The target was a lipoyl-binding domain-containing protein from Alphaproteobacteria.

Target sequence: MSDLKDITLPDLGEGVTEATLVEWLVETGAAFKAGDTLVEIMTDKVSMEVDAAEDGTLVETLVANDTEVAAGTILGQYRPAGA

Starting antibody Fv, with heavy (HC) and light (LC) chains each numbered sequentially: VH: QVQLTESGPGLVAPSQSLSITCTVSGFTLSLFYMHWVRQPPGKGLEWLVVISYRGDTYYNSALKSRLSISKDNSKSQVFLKMNSLQTDDTAMYYCARSSKLDYWGQGTTLTVSS VL: DIELTQSPATLSVTPGDSVSLSCRASQSILILLHWYQQKSHESPRLLIKYASQSASGIPSRFSGSGSGTDFTLSINSVETEDFGMYFCQQFVLGRLTFGGGTKLEIK

Structure prediction before any mutation:
Amino acid sequence: MSDLKDITLPDLGEGVTEATLVEWLVETGAAFKAGDTLVEIMTDKVSMEVDAAEDGTLVETLVANDTEVAAGTILGQYRPAGA
Amino acid sequence: QVQLTESGPGLVAPSQSLSITCTVSGFTLSLFYMHWVRQPPGKGLEWLVVISYRGDTYYNSALKSRLSISKDNSKSQVFLKMNSLQTDDTAMYYCARSSKLDYWGQGTTLTVSS
Amino acid sequence: DIELTQSPATLSVTPGDSVSLSCRASQSILILLHWYQQKSHESPRLLIKYASQSASGIPSRFSGSGSGTDFTLSINSVETEDFGMYFCQQFVLGRLTFGGGTKLEIK
């Protein structure tokens, strides 16, 4: 059974099938609050921050910094606060 | 609580330099883009400069020869310097965090007058 | 730099009206468009992030839509507290721009 939730590459809109994970901004094992930036991603012309939806703890990063990923890739996992 | 507080000189003579400090609390400065934005009285918002989590800096091209930004993560402070001030630099100066400016300071007024 | 053009410059309405504010980008910014409200003598407040996501604590009467170059902020049933300035903003590749703003005022 899993109390973990996935951090997934967000849908950036029409035509975007891949992006680069630029940098994780929270270390594995660190707590974060809703609204904190977890990771920065980039396509060929735009960048976006993936923010925490809720308070939690980063459990694992599944994709290293500066790594290209396809749409829908699970970037990492977190445990929600209170789980 | 996330807080940003700007602190600056208030009144400065033309041709002098501005130094403003943004002191932050309630978040880890090194995790966020930090911006300076100004607003002349009765006018819109003008972005000045950003410093990234890695320390890279990007400037409003019209103003970049007069601006510098730096930060001290250990002190939770971001610094703006602007040289060669003129009366049209009179504005409210804000610091704000992240790519979507989700939190803003209350601003500090700069008046440039002889 | 990416220009953001807001229209109309001024929108005069009666409380209870529903309105839409437009922001157009000079080139595609995908969904990376954010909306702010600024009331007199206050700092801007984030309303909508990433074109359509409500910021924390924002009333449900505010909503956003669009992608690419054309974006809309909608306010269903304007309340008296909603009058003020509205700005759109983008931040792509280290460069940030604001739209010129739309003033929402009482008719």
């Amino acid at each position: 059974m899993s109390d973990l939730k996935d951090i997934t590459l967000p849908d950036l809109g029409e035509g975007v099938t891949e992006a680069t994970l630029v940098e994780w901004l929270v270390e594995t094992g660190a707590a974060f609050k809703a609204g904190d930036t977890l990771v920065e991603i980039m396509t060929d012309k735009v960048s976006m921050e993936v923010d925490a939806a809720e308070d939690g703890t980063l459990v694992e990063t599944l994709v290293a910094n500066d790594t290209e990923v396809a749409a829908g890739t699970i970037l990492g996992q977190y445990r929600p606060a209170g789980a | 609580q996330v807080q940003l507080t700007e602190s600056g000189p208030g009144l400065v003579a033309p041709s002098q330099s501005l130094s403003i400090t943004c002191t932050v609390s309630g978040f880890t400065l090194s995790l966020f883009y930090m911006h300076w934005v100004r607003q002349p009285p009765g006018k819109g918002l003008e972005w000045l400069v950003v410093i990234s989590y890695r320390g890279d800096t990007y400037y409003n091209s019209a103003l970049k020869s007069r601006l510098s930004i730096s930060k001290d993560n250990s002190k939770s402070q971001v610094f703006l310097k602007m040289n060669s001030l003129q009366t049209d630099d009179t504005a409210m100066y804000y610091c704000a965090r992240s790519s979507k400016l989700d939190y803003w300071g209350q601003g500090t007024t700069l008046t440039v007058s002889s | 730099d990416i220009e953001l053009t807001q229209s109309p410059a001024t929108l005069s309405v009666t409380p209870g009206d529903s309105v839409s504010l437009s922001c157009r980008a000079s080139q595609s910014i995908l969904i990376l468009l954010h909306w702010y409200q600024q009331k007199s003598h206050e700092s801007p407040r984030l309303l909508i992030k990433y074109a359509s996501q409500s910021a924390s604590g924002i009333p449900s009467r505010f909503s956003g839509s669009g992608s690419g170059t054309d974006f809309t902020l909608s306010i269903n049933s304007v309340e008296t507290e909603d009058f003020g300035m509205y700005f759109c903003q983008q931040f792509v590749l280290g460069r940030l721009t604001f739209g010129g703003g739309t003033k929402l005022e009482i008719k």

Every structure and binding outcome here came from computation, and nothing was measured.

## Mutant 1: HC 98 and LC 32

The predicted binding call for HC serine 98 to tyrosine with LC leucine 32 to glutamine was a loss. In the parent sequence, here the starting design, LC Leu32 rested on the target's Val46 and Met48, while HC Ser98 only grazed its Glu49. The mutant had no reliable pose, so either lost hydrophobic contact or the bulky new ring could have been responsible.

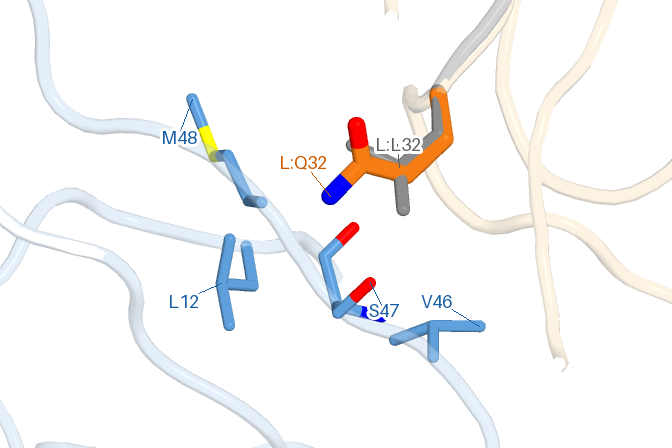
LC leucine 32 to glutamine, overlaid on the parent's pose near Val46 and Met48, with the old side chain gray, the new one orange and target residues blue. In every panel, a dashed line is a polar contact in that particular model; a bond that most other predictions lack is treated as absent in the text.

## Mutant 2: HC 33 and 54

Carrying HC tyrosine 33 to arginine and HC arginine 54 to serine, the modelled complex appeared less stable than the parent's. HC Tyr33 had hydrogen-bonded to target Glu40, and HC Arg54 had formed a salt bridge with target Glu23. The mutant could not be placed confidently, but serine cannot supply that bridge's positive charge.

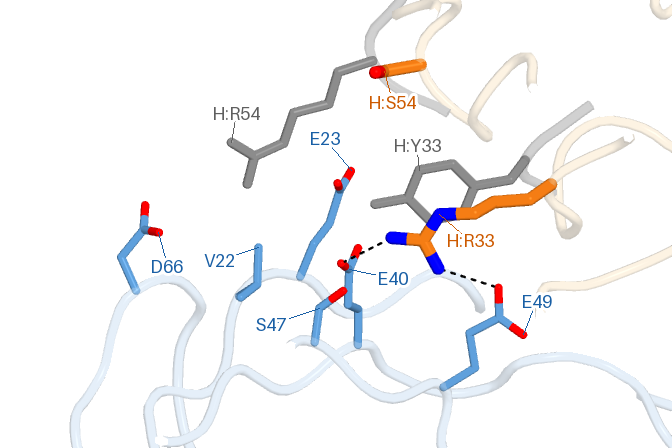
HC tyrosine 33 to arginine and arginine 54 to serine, with target Glu23, Glu40 and Glu49.

## Mutant 3: HC 32 and LC 50

HC phenylalanine 32 to asparagine with LC tyrosine 50 to threonine was predicted to be favorable for binding. HC Phe32 had lain against target Asp36, and asparagine gave that carboxylate a hydrogen bond instead. Nearby, HC Thr28 also bonded to Asp36, and HC Leu31 gained a backbone bond with target Thr37.

These gains seemingly outweighed the costs. LC Thr50 gave up tyrosine's contacts with target Met48 and the Glu49 backbone, while HC Tyr33 and Tyr53 lost bonds to target Glu40 and Glu49, respectively. This mutant became the parent sequence.

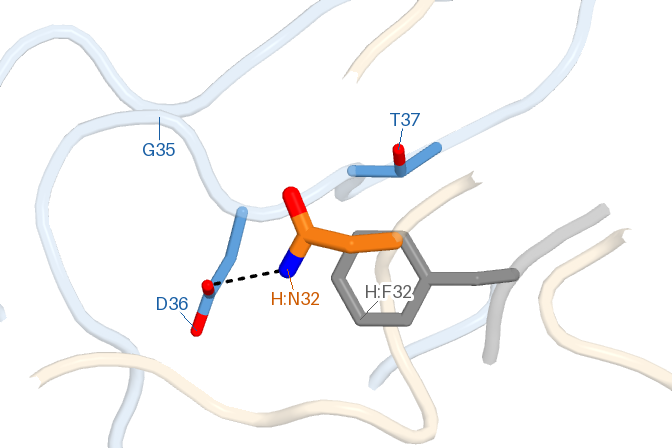
HC phenylalanine 32 to asparagine, beside target Gly35, Asp36 and Thr37.

## Mutant 4: HC 31 and 53

With HC leucine 31 to isoleucine and HC tyrosine 53 to phenylalanine, predicted affinity was far lower than the parent's. HC Leu31 had nestled against target Leu25, Val26 and Asp36, and HC Tyr53 had touched target Leu25 and Thr37 while bonding to Glu40. No dependable pose emerged. Both substitutions looked conservative, yet one moved a branch next to the backbone and the other removed a hydroxyl.

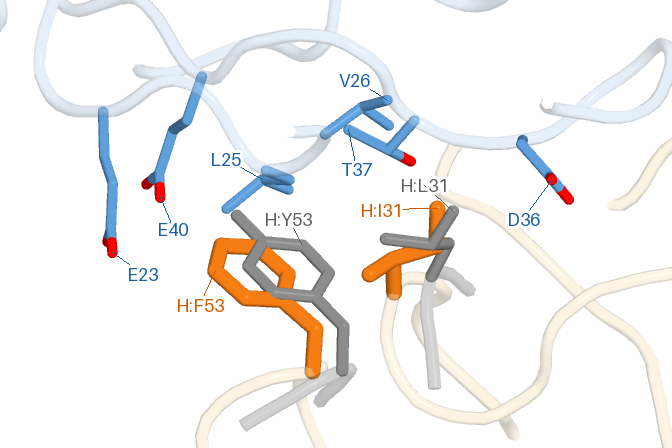
HC leucine 31 to isoleucine and tyrosine 53 to phenylalanine, near target Leu25, Val26 and Glu40.

## Mutant 5: HC 31 and 54

Upon changing HC leucine 31 to histidine and HC arginine 54 to threonine, the complex was predicted to form less readily. HC His31 kept the backbone bond with target Thr37 and added a bond to Asp36, but lost contact with Leu25. HC Thr54 merely brushed target Glu23, so the new hydrogen bond apparently did not repay the lost packing and salt bridge.

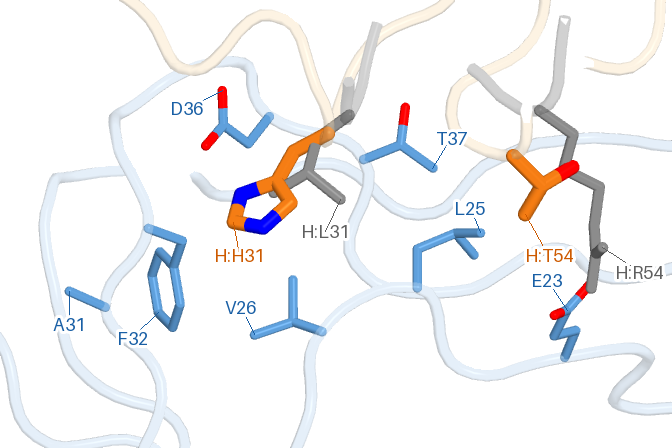
HC leucine 31 to histidine and arginine 54 to threonine, with target Glu23, Leu25 and Asp36.

## Mutant 6: HC 32 and 53

The computed call for HC asparagine 32 to lysine with HC tyrosine 53 to histidine was a large loss. The original residues had hydrogen-bonded to target Asp36 and Glu40, respectively. Lysine might seem a natural partner for aspartate, but the mutant found no convincing pose, leaving the two substitutions' roles unresolved.

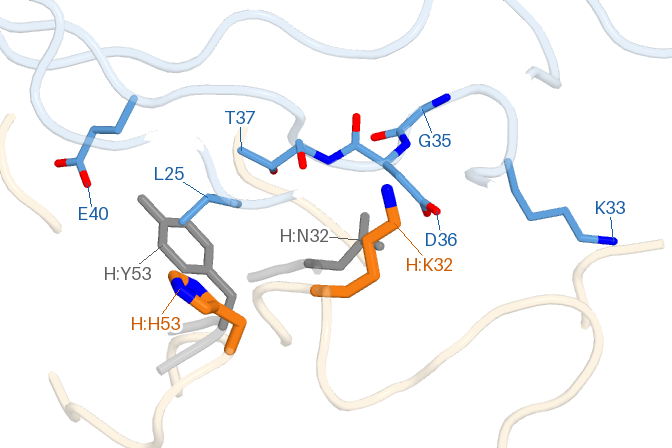
HC asparagine 32 to lysine and tyrosine 53 to histidine, overlaid on the parent's pose near target Asp36 and Glu40.

## Mutant 7: HC 33 and 99, LC 30 and 32

Carrying HC tyrosine 33 to lysine, HC serine 99 to glycine, LC leucine 30 to glycine and LC leucine 32 to asparagine, the complex appeared less stable in the model. HC Lys33 gained a salt bridge with target Glu40, and HC Gly99 bonded to target Glu49 through its backbone.

The light chain, however, lost ground. LC Gly30 abandoned leucine's contacts with target Glu14, Val16 and Val46, and LC Asn32 kept Val46 but not Met48. Uncovering this largely hydrophobic patch may have cost more than the bridge returned.

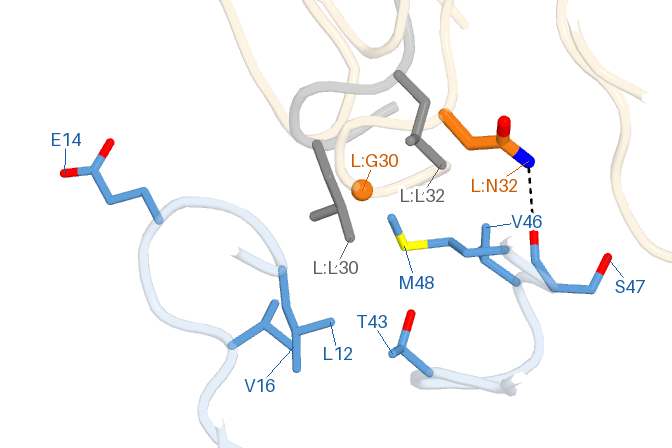
LC leucine 30 to glycine and leucine 32 to asparagine, facing target Val16, Val46 and Met48.

## Mutant 8: HC 27 and 99

HC phenylalanine 27 to serine with HC serine 99 to glycine was predicted to be strongly unfavorable. HC Ser99 had bonded to target Glu49, whereas HC Phe27 had only skimmed target Lys33 and Asp36. The mutant's placement was uncertain. Besides the missing hydroxyl at HC 99, removing a phenylalanine that often supports the first heavy-chain loop may have mattered.

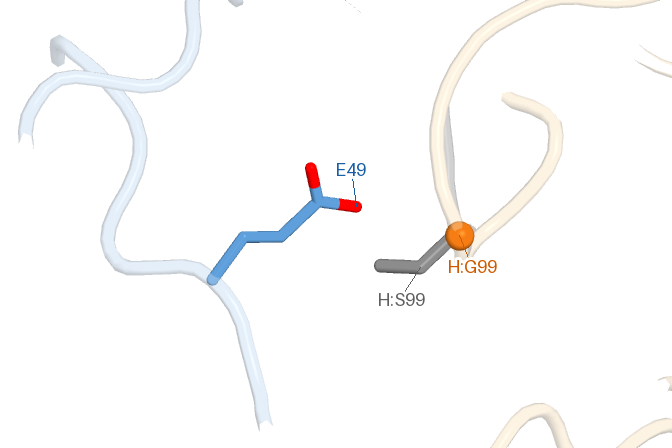
HC serine 99 to glycine, beside target Glu49.

## Mutant 9: HC 31 and LC 28

For HC leucine 31 to serine with LC serine 28 to lysine, expected affinity fell far below the parent's. No trustworthy pose was found. Serine was probably too small to cover target Leu25 and Val26 as HC Leu31 had, although LC Ser28's hydrogen bond to target Glu14 was also at stake.

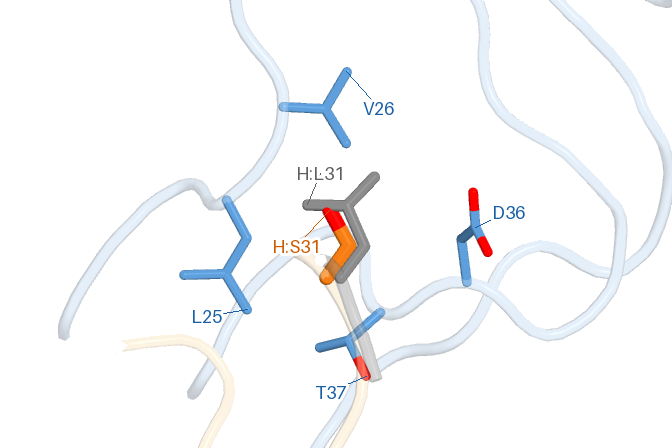
HC leucine 31 to serine, near target Leu25, Val26, Asp36 and Thr37.

## Mutant 10: HC 53 and LC 32

Upon changing HC tyrosine 53 to serine and LC leucine 32 to asparagine, the modelled complex formed much less readily. HC Tyr53 had spanned target Leu25, Thr37 and Glu40, and LC Leu32 had covered target Val46 and Met48. Again the pose was unresolved. Together with the phenylalanine and histidine mutants, this suggested that HC 53 needed both ring and hydroxyl, though it was never changed alone.

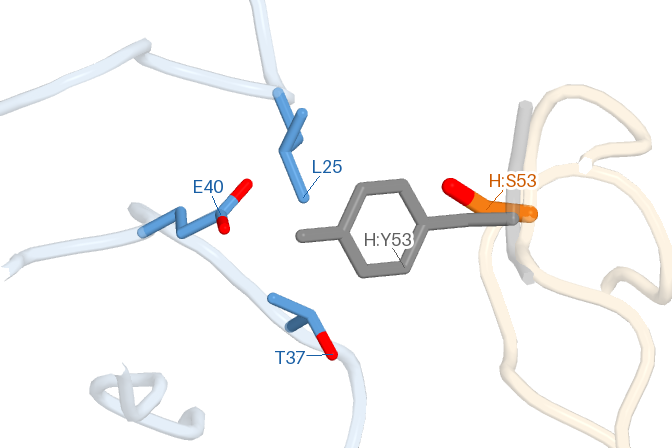
HC tyrosine 53 to serine, overlaid on the parent's pose near target Leu25, Thr37 and Glu40.

## Mutant 11: HC 31 and 32

The predicted call for HC leucine 31 to arginine with HC asparagine 32 to glutamate was a heavy loss. The mutant lacked a credible pose. Plausibly, arginine suited the target's Leu25 and Val26 poorly, and glutamate repelled the Asp36 to which asparagine had bonded.

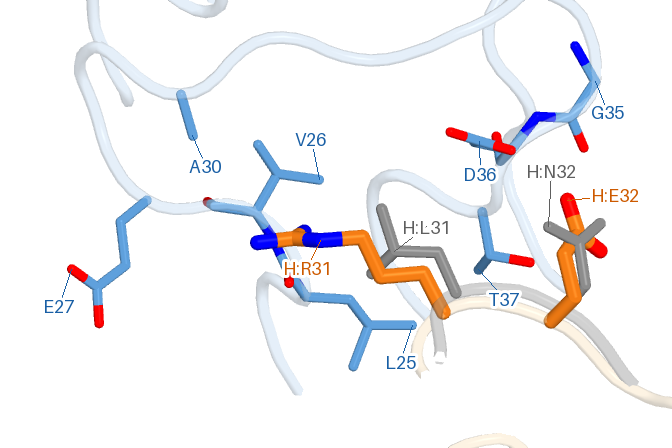
HC leucine 31 to arginine and asparagine 32 to glutamate, overlaid on the parent's pose near target Leu25, Val26 and Asp36.

## Mutant 12: HC 28 and 99

Carrying HC threonine 28 to arginine and HC serine 99 to lysine, the predicted complex appeared less stable. HC Lys99 traded serine's bond to target Glu49 for a salt bridge with Glu40 and a bond to Ser47, and HC Lys100 gained a bridge to Glu49. But HC Arg28 bonded to the target's Ala31 backbone instead of Asp36, and HC Asn32 lost its Asp36 bond too. Releasing that aspartate may have outweighed the new charge pairs.

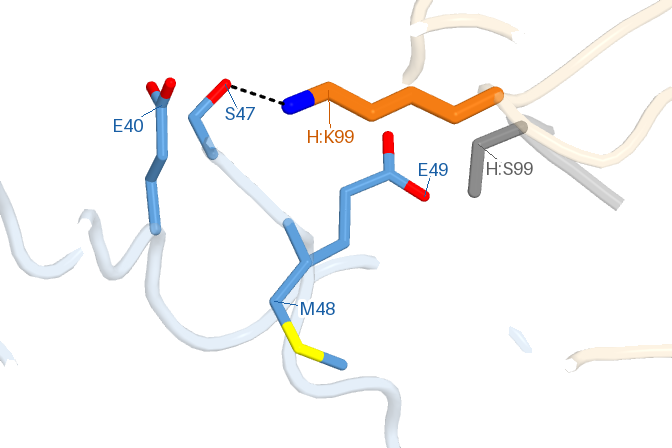
HC serine 99 to lysine, with target Glu40, Ser47 and Glu49.

## Mutant 13: HC 33 and LC 30

HC tyrosine 33 to arginine with LC leucine 30 to glutamate was computed to be favorable for binding. Where tyrosine had only grazed target Glu49, HC Arg33 bridged both Glu40 and Glu49, as its broad, positive guanidinium group allows. LC Glu30 left target Glu14 and Val16 but stayed against Val46 and bonded to Thr43. HC Tyr53 also gained bonds to target Thr37 and Glu49.

The same arginine had appeared in mutant 2, hinting that the loss there came from removing HC Arg54, although the parents differed. Both substitutions entered the parent sequence.

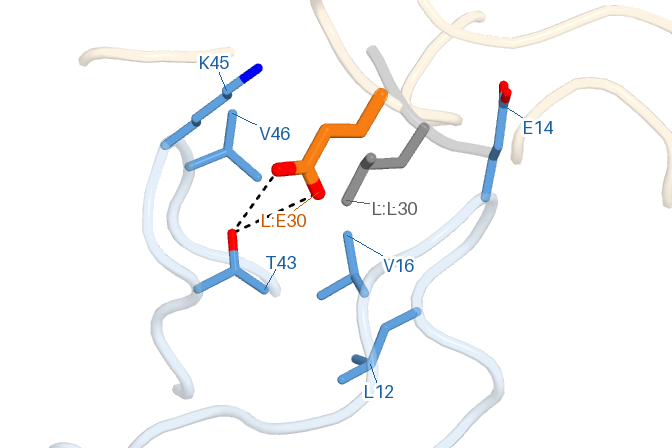
LC leucine 30 to glutamate, near target Val16, Thr43 and Val46.

## Mutant 14: LC 27, 32, 50 and 91

With LC glutamine 27 to aspartate, leucine 32 to asparagine, threonine 50 to tyrosine and phenylalanine 91 to tyrosine, predicted affinity was higher than the parent's. LC Asp27 formed a new salt bridge with target Lys45. LC Asn32 kept target Val46 and bonded to the Ser47 backbone, while the restored LC Tyr50 regained target Met48 and the Glu49 backbone. LC Tyr91 made no lasting contact. Elsewhere, HC Ser99 and Lys100 added interactions with target Glu49, while HC Tyr53 lost its Thr37 bond.

LC Asn32 had featured in two losing mutants. It may have been tolerated here because LC Tyr50 and Ile31 now covered the Met48 it vacated. All four substitutions were carried forward.

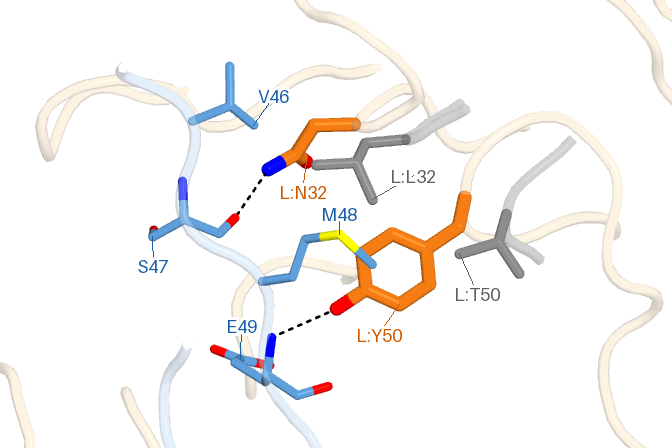
LC leucine 32 to asparagine and threonine 50 to tyrosine, along target Val46, Ser47, Met48 and Glu49.

## Mutant 15: HC 98 and 100

Upon changing HC serine 98 to glycine and HC lysine 100 to glutamine, the complex was predicted to form far less readily. HC Lys100 had bridged target Glu49 and Asp51, whereas neutral glutamine managed only a hydrogen bond to Asp51. HC Ser99 also lost its backbone bond to Glu49. The missing charge was the likelier cause, since HC Ser98 had hardly touched the target, though glycine could have loosened the loop.

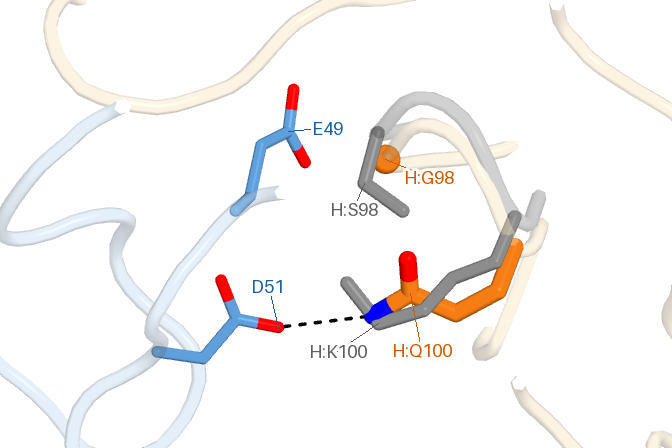
HC serine 98 to glycine and lysine 100 to glutamine, beside target Glu49 and Asp51.

## What the predictions favored

Mutant 14 was the best design, with a confidently modelled interface and far better predicted binding than the start. It retained HC Asn32 and Arg33, and LC Asp27, Glu30, Asn32 and Tyr91.

Its sequence: VH: QVQLTESGPGLVAPSQSLSITCTVSGFTLSLNRMHWVRQPPGKGLEWLVVISYRGDTYYNSALKSRLSISKDNSKSQVFLKMNSLQTDDTAMYYCARSSKLDYWGQGTTLTVSS VL: DIELTQSPATLSVTPGDSVSLSCRASDSIEINLHWYQQKSHESPRLLIKYASQSASGIPSRFSGSGSGTDFTLSINSVETEDFGMYFCQQYVLGRLTFGGGTKLEIK

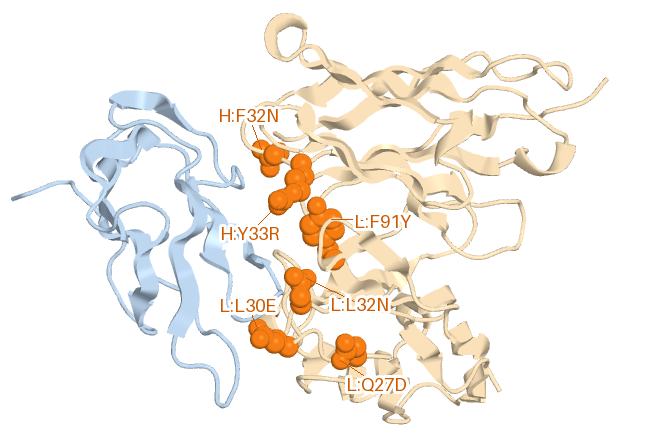
The whole final complex, with the target pale blue, the binder pale orange and side chains that differ from the start as orange spheres.

The predictions favored positive heavy-chain residues facing the target's acids: HC Arg54 at Glu23, HC Arg33 at Glu40 and Glu49, and HC Lys100 at Glu49 and Asp51. They also favored small, neutral hydrogen-bond donors, with HC Thr28 and Asn32 at target Asp36 and HC Ser99 at Glu49. HC Leu31 and Tyr53 covered the area around target Leu25, and every mutant replacing either fared worse.

On the light chain, the preferred arrangement covered target Val46 and Met48 with LC Val92, Ile31 and Tyr50. Polar partners surrounded that patch: LC Asp27 for target Lys45, LC Glu30 for Thr43 and LC Asn32 for the Ser47 backbone.

Because substitutions always came in groups, individual credit remained an inference. Still, the predictions argued against neutralizing HC 54 or 100, placing long charged side chains at HC 28, 31, 32 or 99, and stripping hydrophobic cover without a neighbor to replace it.